# Shaping a Minibinder Against a DUF6973 Domain-Containing Protein

The target, a DUF6973 domain-containing protein from Pseudomonadota: MDIYDKYKNLKDKEKEFLWSHPIAAADFNSNSSTALSEARKRFSAATLHNGSGDAFRHCFWSAMNARDQGKELAKNFGDAHEDFDGNPTNEKTMDLHNNGVGYEIGSQSPGAPDRHLIIMCTQAWAAGKLVQVNGVNSGDLIYSNSTENYLYGGK

The starting minibinder, 94 residues long: SKELIKLSEEMIDAIEAGDKKKMIELAKKMIELLPKVKSLKNKKDVVAMKIILNVMLEDVEDDKSSPEENKVDIKALKDFIKKLEDEDDDDDDD

Modelled complex:
């Protein structure tokens, strides 16, 4: 796949960000690959879409982005990434929430190695700070430490 | 769970001393014991500690750890010890 095909597949708001902040966008794209690789290493394949691995992946991706470029740039790109037609409302809600946890972790961790962010996002996952889809339908969000609670935002 | 608490405390000491050989030994022992822990109500705490221990092993094997970079490791271990201590106190008696 050539570089033009990768650019062509970016969302309109992501393209606008790339034109404004090309170095940050390149860093975020590299961090996206790292986050996927770590999620695959630590979580089962079945959880990589809307499950535990996906929640971790968004948290870790966003933590690296905020560590590297600051919370505001990271949030701007993360929001652009999620803002597209056909993104289910509950999945967008889930991804934006988990990104937000990541921005706080990363912004408080300047200069931290990736391993620290991996640990902190894993702890957030286990502590129920992340959100994931309960596996029966995309409308049922649960906190990452629950299998019996279908309530999102009740904390 | 008392053995895992003791191993976790020894791991904190090994990290503070920079004793990489002891860290590897303790991490492997803890990973073997983690599936046997029944006192933790949140099973994801067991999975999280296993992930954390594997990350620590990878870092030690690459010779990239330092005492100042290990504050996150030590905090995670202390939090785990507290969870083990708190959940042991919740055992029911007839």
């Amino acid at each position: 796949m050539d570089i033009y095909d990768k650019y062509k597949n970016l969302k309109d708001k992501e393209k606008e960000f790339l034109w404004s902040h090309p170095i940050a966008a390149a860093d975020f794209n590299s961090n996206s690959s790292t986050a996927l690789s770590e999620a695959r290493k630590r979580f089962s394949a079945a959880t990589l879409h809307n499950g535990s691995g996906d929640a971790f992946r968004h948290c870790f991706w966003s933590a690296m982005n905020a560590r590297d470029q600051g919370k505001e740039l990271a949030k701007n790109f993360g929001d652009a990434h999620e803002d597209f037609d056909g993104n289910p409302t509950n999945e967008k809600t889930m991804d934006l929430h988990n990104n937000g946890v990541g921005y706080e972790i990363g912004s408080q961790s300047p200069g931290a190695p990736d391993r620290h962010l991996i640990i902190m996002c894993t702890q957030a996952w286990a502590a129920g700070k992340l959100v994931q889809v309960n596996g029966v339908n995309s409308g049922d969000l649960i906190y990452s430490n629950s299998t019996e609670n279908y309530l999102y935002g009740g904390k | 769970s008392k053995e895992l608490i003791k191993l976790s405390e020894e791991m904190i000491d090994a990290i503070e001393a920079g004793d990489k050989k002891k860290m590897i030994e303790l991490a492997k022992k803890m990973i073997e014991l983690l599936p046997k822990v029944k006192s933790l109500k949140n099973k994801k705490d067991v999975v999280a500690m296993k992930i954390i221990l594997n990350v620590m092993l990878e870092d030690v094997e690459d010779d990239k750890s330092s005492p100042e970079e290990n504050k996150v490791d030590i905090k995670a271990l202390k939090d785990f010890i507290k969870k083990l201590e708190d959940e042991d106190d919740d055992d029911d008696d007839d």

All structures and binding outcomes described here were predicted by computation rather than measured.

The site centered on the target's helix running through Arg115, His116, Ile119, Thr122, Trp125 and Ala126, flanked by its Lys41, Arg42, Phe43 and Ser144. The binder laid helix 3 along this surface and brought helix 4 against the Arg115 end. Every swap was made in the working design, meaning the best binder so far.

## The two ends of the interface

Design 1 modeled asparagine in place of Lys44 and leucine in place of Asp73, and appeared to leave predicted binding about the same. Asn44 kept lysine's contacts with target Trp125 and Ala126 and its hydrogen bond to the Ser144 backbone. Leu73 traded a salt bridge with target Arg115 for packing against Ile119, while binder Glu69 took up a bridge to that arginine, perhaps compensating. Neither swap was kept.

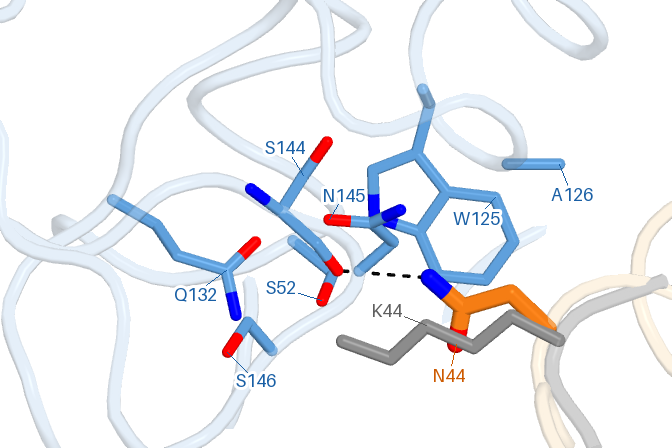
Asparagine (orange) in place of Lys44 (gray), with target residues in blue, including Trp125, Ala126 and Ser144. Only one of the repeated predictions is pictured each time, with dashes for its possible hydrogen bonds; only those that persist from model to model count as bonds in the text.

Once design 2 put asparagine in place of Lys44 and arginine in place of Glu68, the predicted interaction was strengthened. Asn44 behaved as before, and neither residue at position 68 touched the target consistently. The contacts did not explain the gain, and neither swap was tested alone. Both entered the working design.

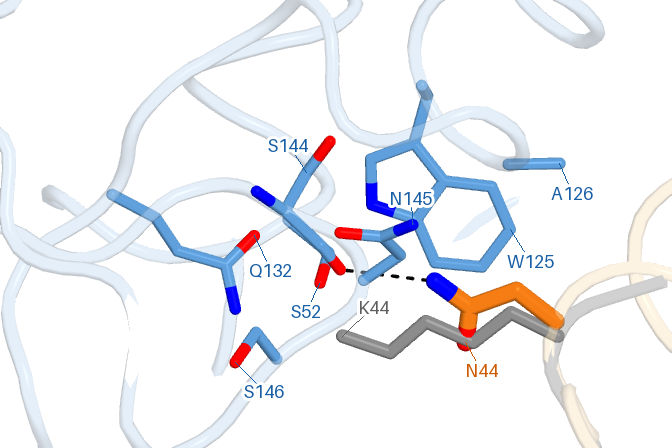
Asparagine in place of Lys44, beside target Trp125, Ala126 and Ser144.

## Helix 4 and the target's His116

Relative to the working design, leucine in place of Val72 made the predicted interaction stronger in design 3. Leucine met the same target residues, His116 and Ile119, and its longer nonpolar side chain probably fitted them more snugly. Binder Val55 regained contact with target Ile119, and binder Arg68 reached target Ala112 and the Pro110 backbone, although binder Glu69 lost a backbone hydrogen bond. Leu72 was carried forward.

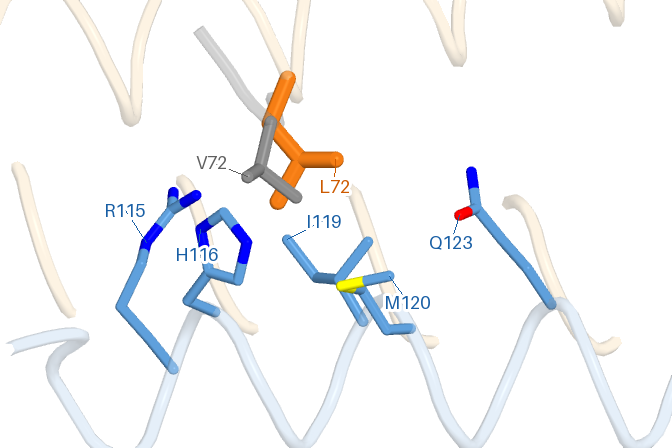
Leucine in place of Val72, near target His116 and Ile119.

For design 4, with tryptophan in place of Glu69, predicted binding was lower. Glutamate had rested against target Pro113, salt-bridged Arg115 and hydrogen-bonded to His116. The bulky, uncharged ring retained only Pro113, and binder Arg68 let go of the target's loop. Losing this polar network plausibly caused the decline, and Glu69 stayed.

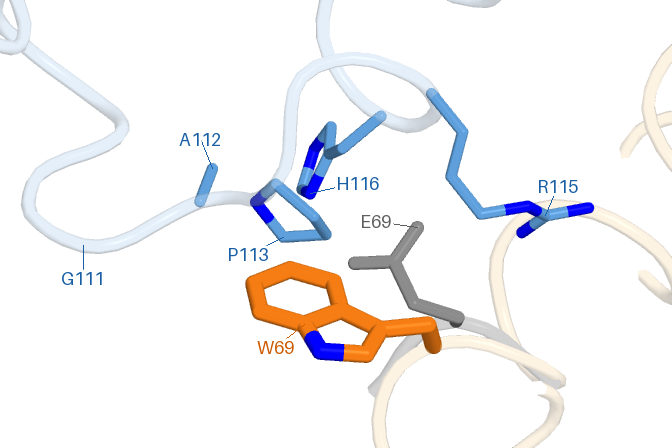
Tryptophan in place of Glu69, near target Pro113, Arg115 and His116.

Design 5 modeled isoleucine in place of Val55 and lysine in place of Glu69, and appeared to impair predicted binding. Ile55 added contacts with target Arg42 and Ile118. Lys69 lost glutamate's polar bonds and set a positive charge against target Arg115. That mismatch seemed the likelier cause, though the swaps were not separated. Both were dropped.

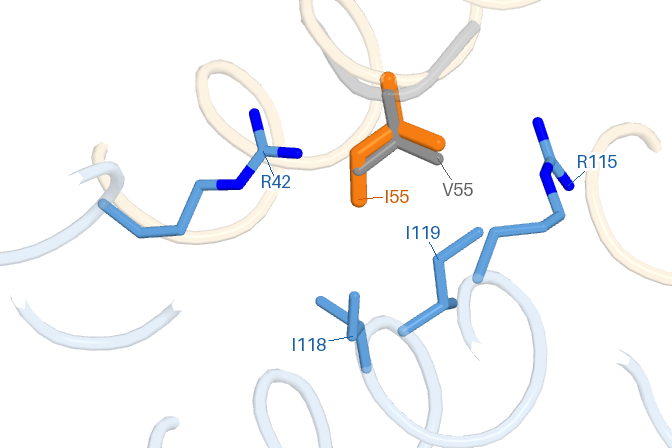
Isoleucine in place of Val55, among target Arg42, Arg115, Ile118 and Ile119.

## Along helix 3

Once design 6 put isoleucine in place of Val47 and glutamate in place of Ile51, the predicted interaction was severely undermined. Val47 had leaned on target Trp125, and Ile51 had nestled among target Arg42, Phe43 and Thr122. The variant could not be placed reliably, so a penalty for burying glutamate's charge remained conjecture. It was discarded.

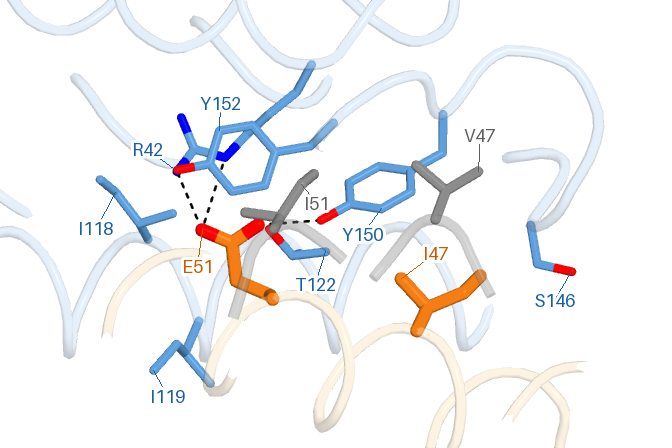
Glutamate in place of Ile51 and isoleucine in place of Val47, with target Arg42, Thr122 and Tyr152.

Relative to the working design, threonine in place of Val55 and glutamine in place of Glu58 made the predicted interaction much weaker in design 7. Threonine, valine's size but polar, hydrogen-bonded to target Arg42 and left Ile119. Neutral Gln58 only grazed target Lys41 and Arg42, glutamate's former salt-bridge partners. Either change could have contributed, and neither was kept.

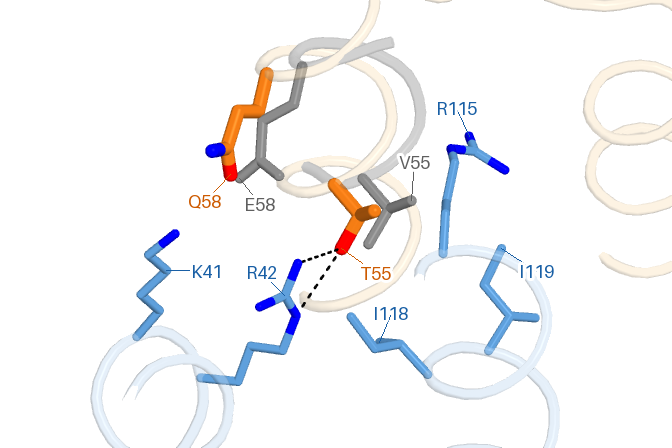
Threonine in place of Val55 and glutamine in place of Glu58, near target Lys41, Arg42, Arg115 and Ile119.

For design 8, with proline in place of Asn54, predicted binding was far lower. Asparagine had merely brushed target Arg42, and proline made no lasting contact. Yet contacts shifted along helix 3, and binder Glu69 lost its hydrogen bond to target His116. Proline lacks the backbone hydrogen that helices use, so it may have distorted the binding face. Asn54 stayed.

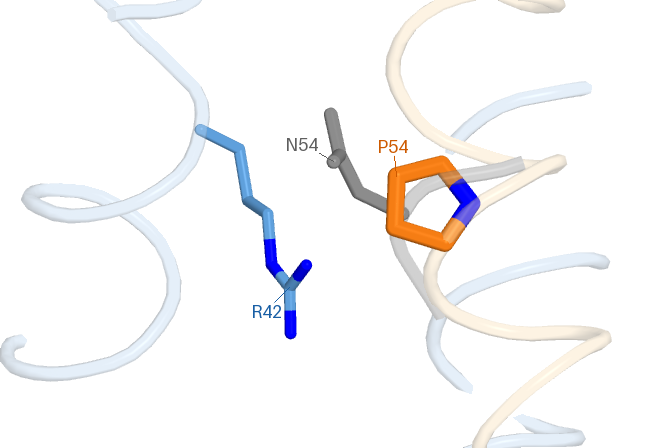
Proline in place of Asn54, beside target Arg42.

Design 9 modeled methionine in place of Asn44 and tyrosine in place of Glu58, and appeared to impair predicted binding greatly. The original residues had made polar bonds at opposite ends of helix 3, to the target's Ser144 backbone and its Lys41 and Arg42. No dependable arrangement of the complex emerged, leaving the cause unresolved. Both swaps were rejected.

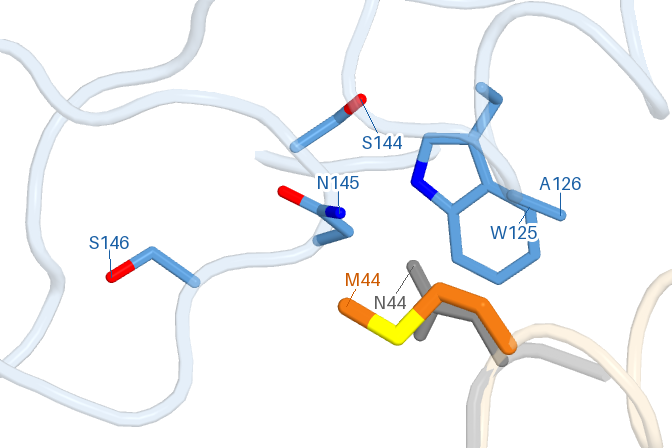
Methionine in place of Asn44, laid onto the earlier design's pose near target Trp125, Ala126 and Ser144.

## Across both binder helices

Once design 10 put tyrosine in place of Glu58 and aspartate in place of Glu69, the predicted interaction was undermined. Tyr58 found no steady partner. Asp69 still hydrogen-bonded to target His116 but lost Pro113 and the Arg115 salt bridge, suggesting that reach mattered alongside charge. Each swap's share was unknown, and neither was retained.

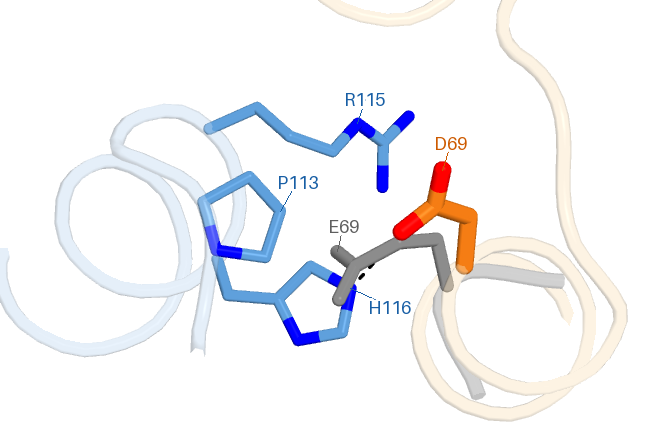
Aspartate in place of Glu69, near target Pro113, Arg115 and His116.

Relative to the working design, threonine in place of Ala48 and arginine in place of Leu72 made the predicted interaction far weaker in design 11. Thr48 settled against target Thr122. Arg72 reached target Met120 and hydrogen-bonded to His116, while binder Glu69 lost hold of that histidine. Arginine may have displaced its neighbor, though threonine could also have contributed. Both were dropped.

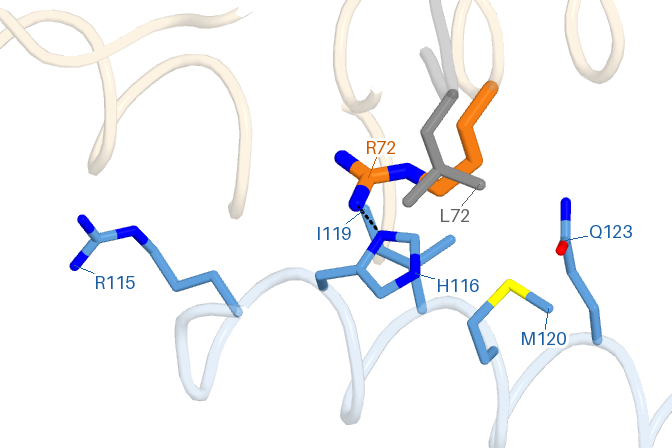
Arginine in place of Leu72, near target His116, Ile119 and Met120.

For design 12, with tyrosine in place of Asp45 and proline in place of Glu58, predicted binding was roughly steady. Tyr45 packed against target Ala126, and binder Val55 gained target Ile118. Position 58 lost its salt bridges, as did binder Glu69. Either the new packing compensated or those bridges mattered little. Proline was perhaps easier to accommodate here, nearer the helix's end. The working design stood.

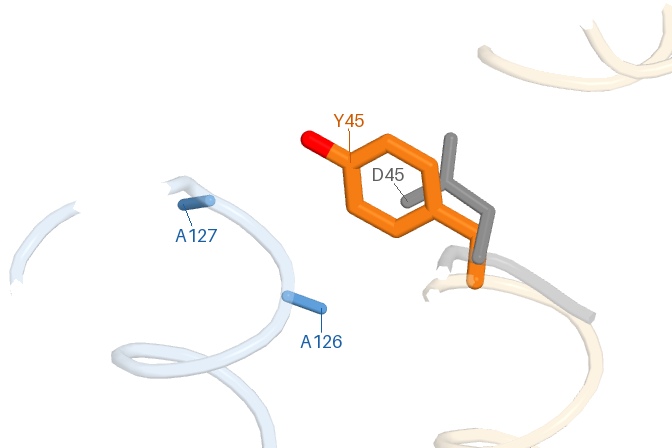
Tyrosine in place of Asp45, beside target Ala126 and Ala127.

Design 13 modeled glutamate in place of Asp59, and appeared to impair predicted binding. Both acids lay against target Arg115 and formed a salt bridge with it, so the contacts offered no explanation. The longer side chain may have been costlier to hold still. Asp59 stayed.

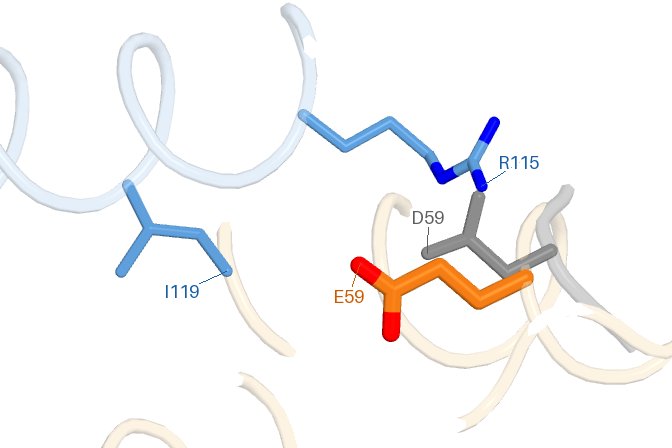
Glutamate in place of Asp59, near target Arg115 and Ile119.

Once design 14 put tyrosine in place of Leu72, the predicted interaction was badly undermined. Tyrosine touched target His116 but no longer Ile119. Binder Val55 also lost target Ile119, and binder Glu69 parted from target His116. The large, rigid ring probably wedged apart surfaces that leucine had let close. Leu72 remained.

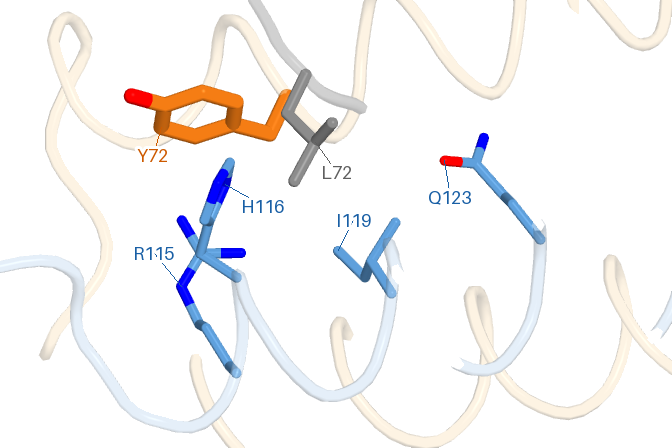
Tyrosine in place of Leu72, near target His116 and Ile119.

Relative to the working design, aspartate in place of Ile51 and glutamate in place of Asp59 made the predicted interaction much weaker in design 15. The complex was too uncertain for contacts to be read. Because Glu59 alone had cost less, the extra damage pointed to Asp51, plausibly a charge poorly suited to packing against target Phe43 and Thr122. Neither swap was kept.

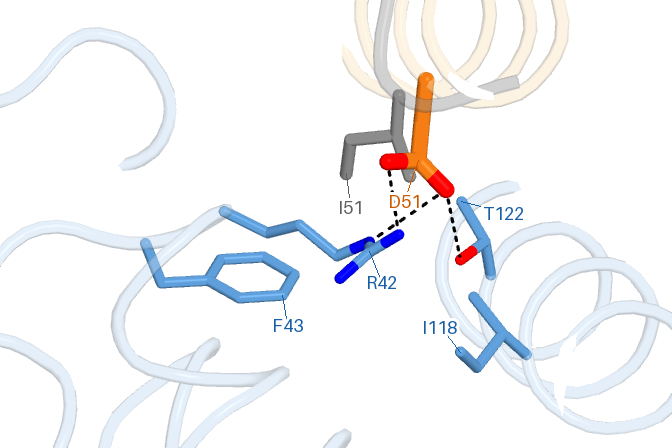
Aspartate in place of Ile51, among target Arg42, Phe43, Ile118 and Thr122.

For design 16, with tyrosine in place of Arg68, predicted binding was essentially steady. Tyrosine kept contact with target His116 but gave up Ala112 and the Pro110 backbone, while binder Val55 lost target Ile119. Arginine's loop contacts therefore seemed dispensable. The swap was not adopted.

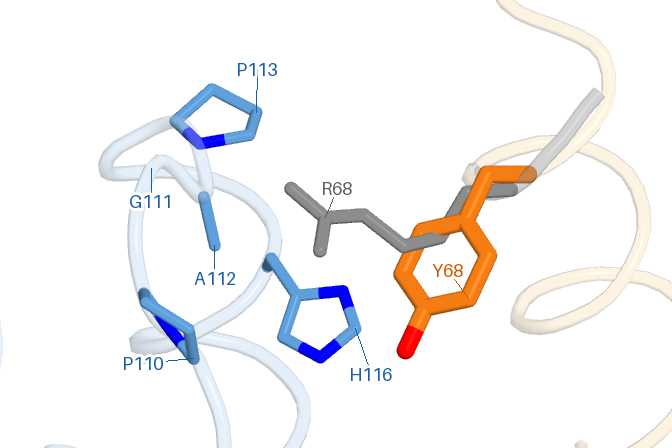
Tyrosine in place of Arg68, near target Pro110, Ala112 and His116.

## The whole interface

The best overall was design 3, with asparagine in place of Lys44, arginine in place of Glu68 and leucine in place of Val72. Its predicted binding was far better than the starting binder's, and its interface was modeled with confidence.

Its sequence: SKELIKLSEEMIDAIEAGDKKKMIELAKKMIELLPKVKSLKNKNDVVAMKIILNVMLEDVEDDKSSPRENKLDIKALKDFIKKLEDEDDDDDDD

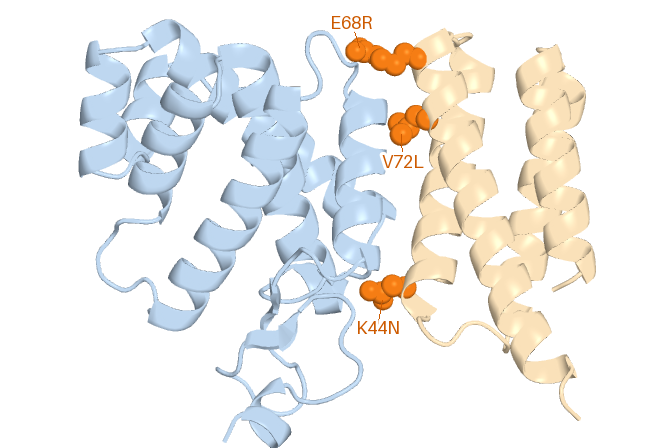
The final complex, with the target pale blue, the binder pale orange and side chains changed from the start as orange spheres.

The predictions favored an aliphatic core on the binder: Val47 against target Trp125, Ile51 against target Phe43 and Thr122, and Ile52, Val55 and Leu72 around target Ile119. Position 72 gave the clearest lesson in shape, with leucine better than valine and far better than tyrosine.

Around that core, they favored acids facing target Arg115, with aspartate at binder position 59 and glutamate at 69, where it also reached target His116. Binder Glu58 and Asp73 made further salt bridges, though each was replaced without net cost in one paired swap. At the edges, binder Asn42 and Asn44 hydrogen-bonded to the target's backbone, and position 68 accepted arginine or tyrosine.

The predictions disfavored proline at binder position 54, tryptophan at 69 and tyrosine at 72. Paired swaps also cautioned, less conclusively, against acids at 51, threonine at 55, tyrosine at 58, lysine or aspartate at 69 and arginine at 72.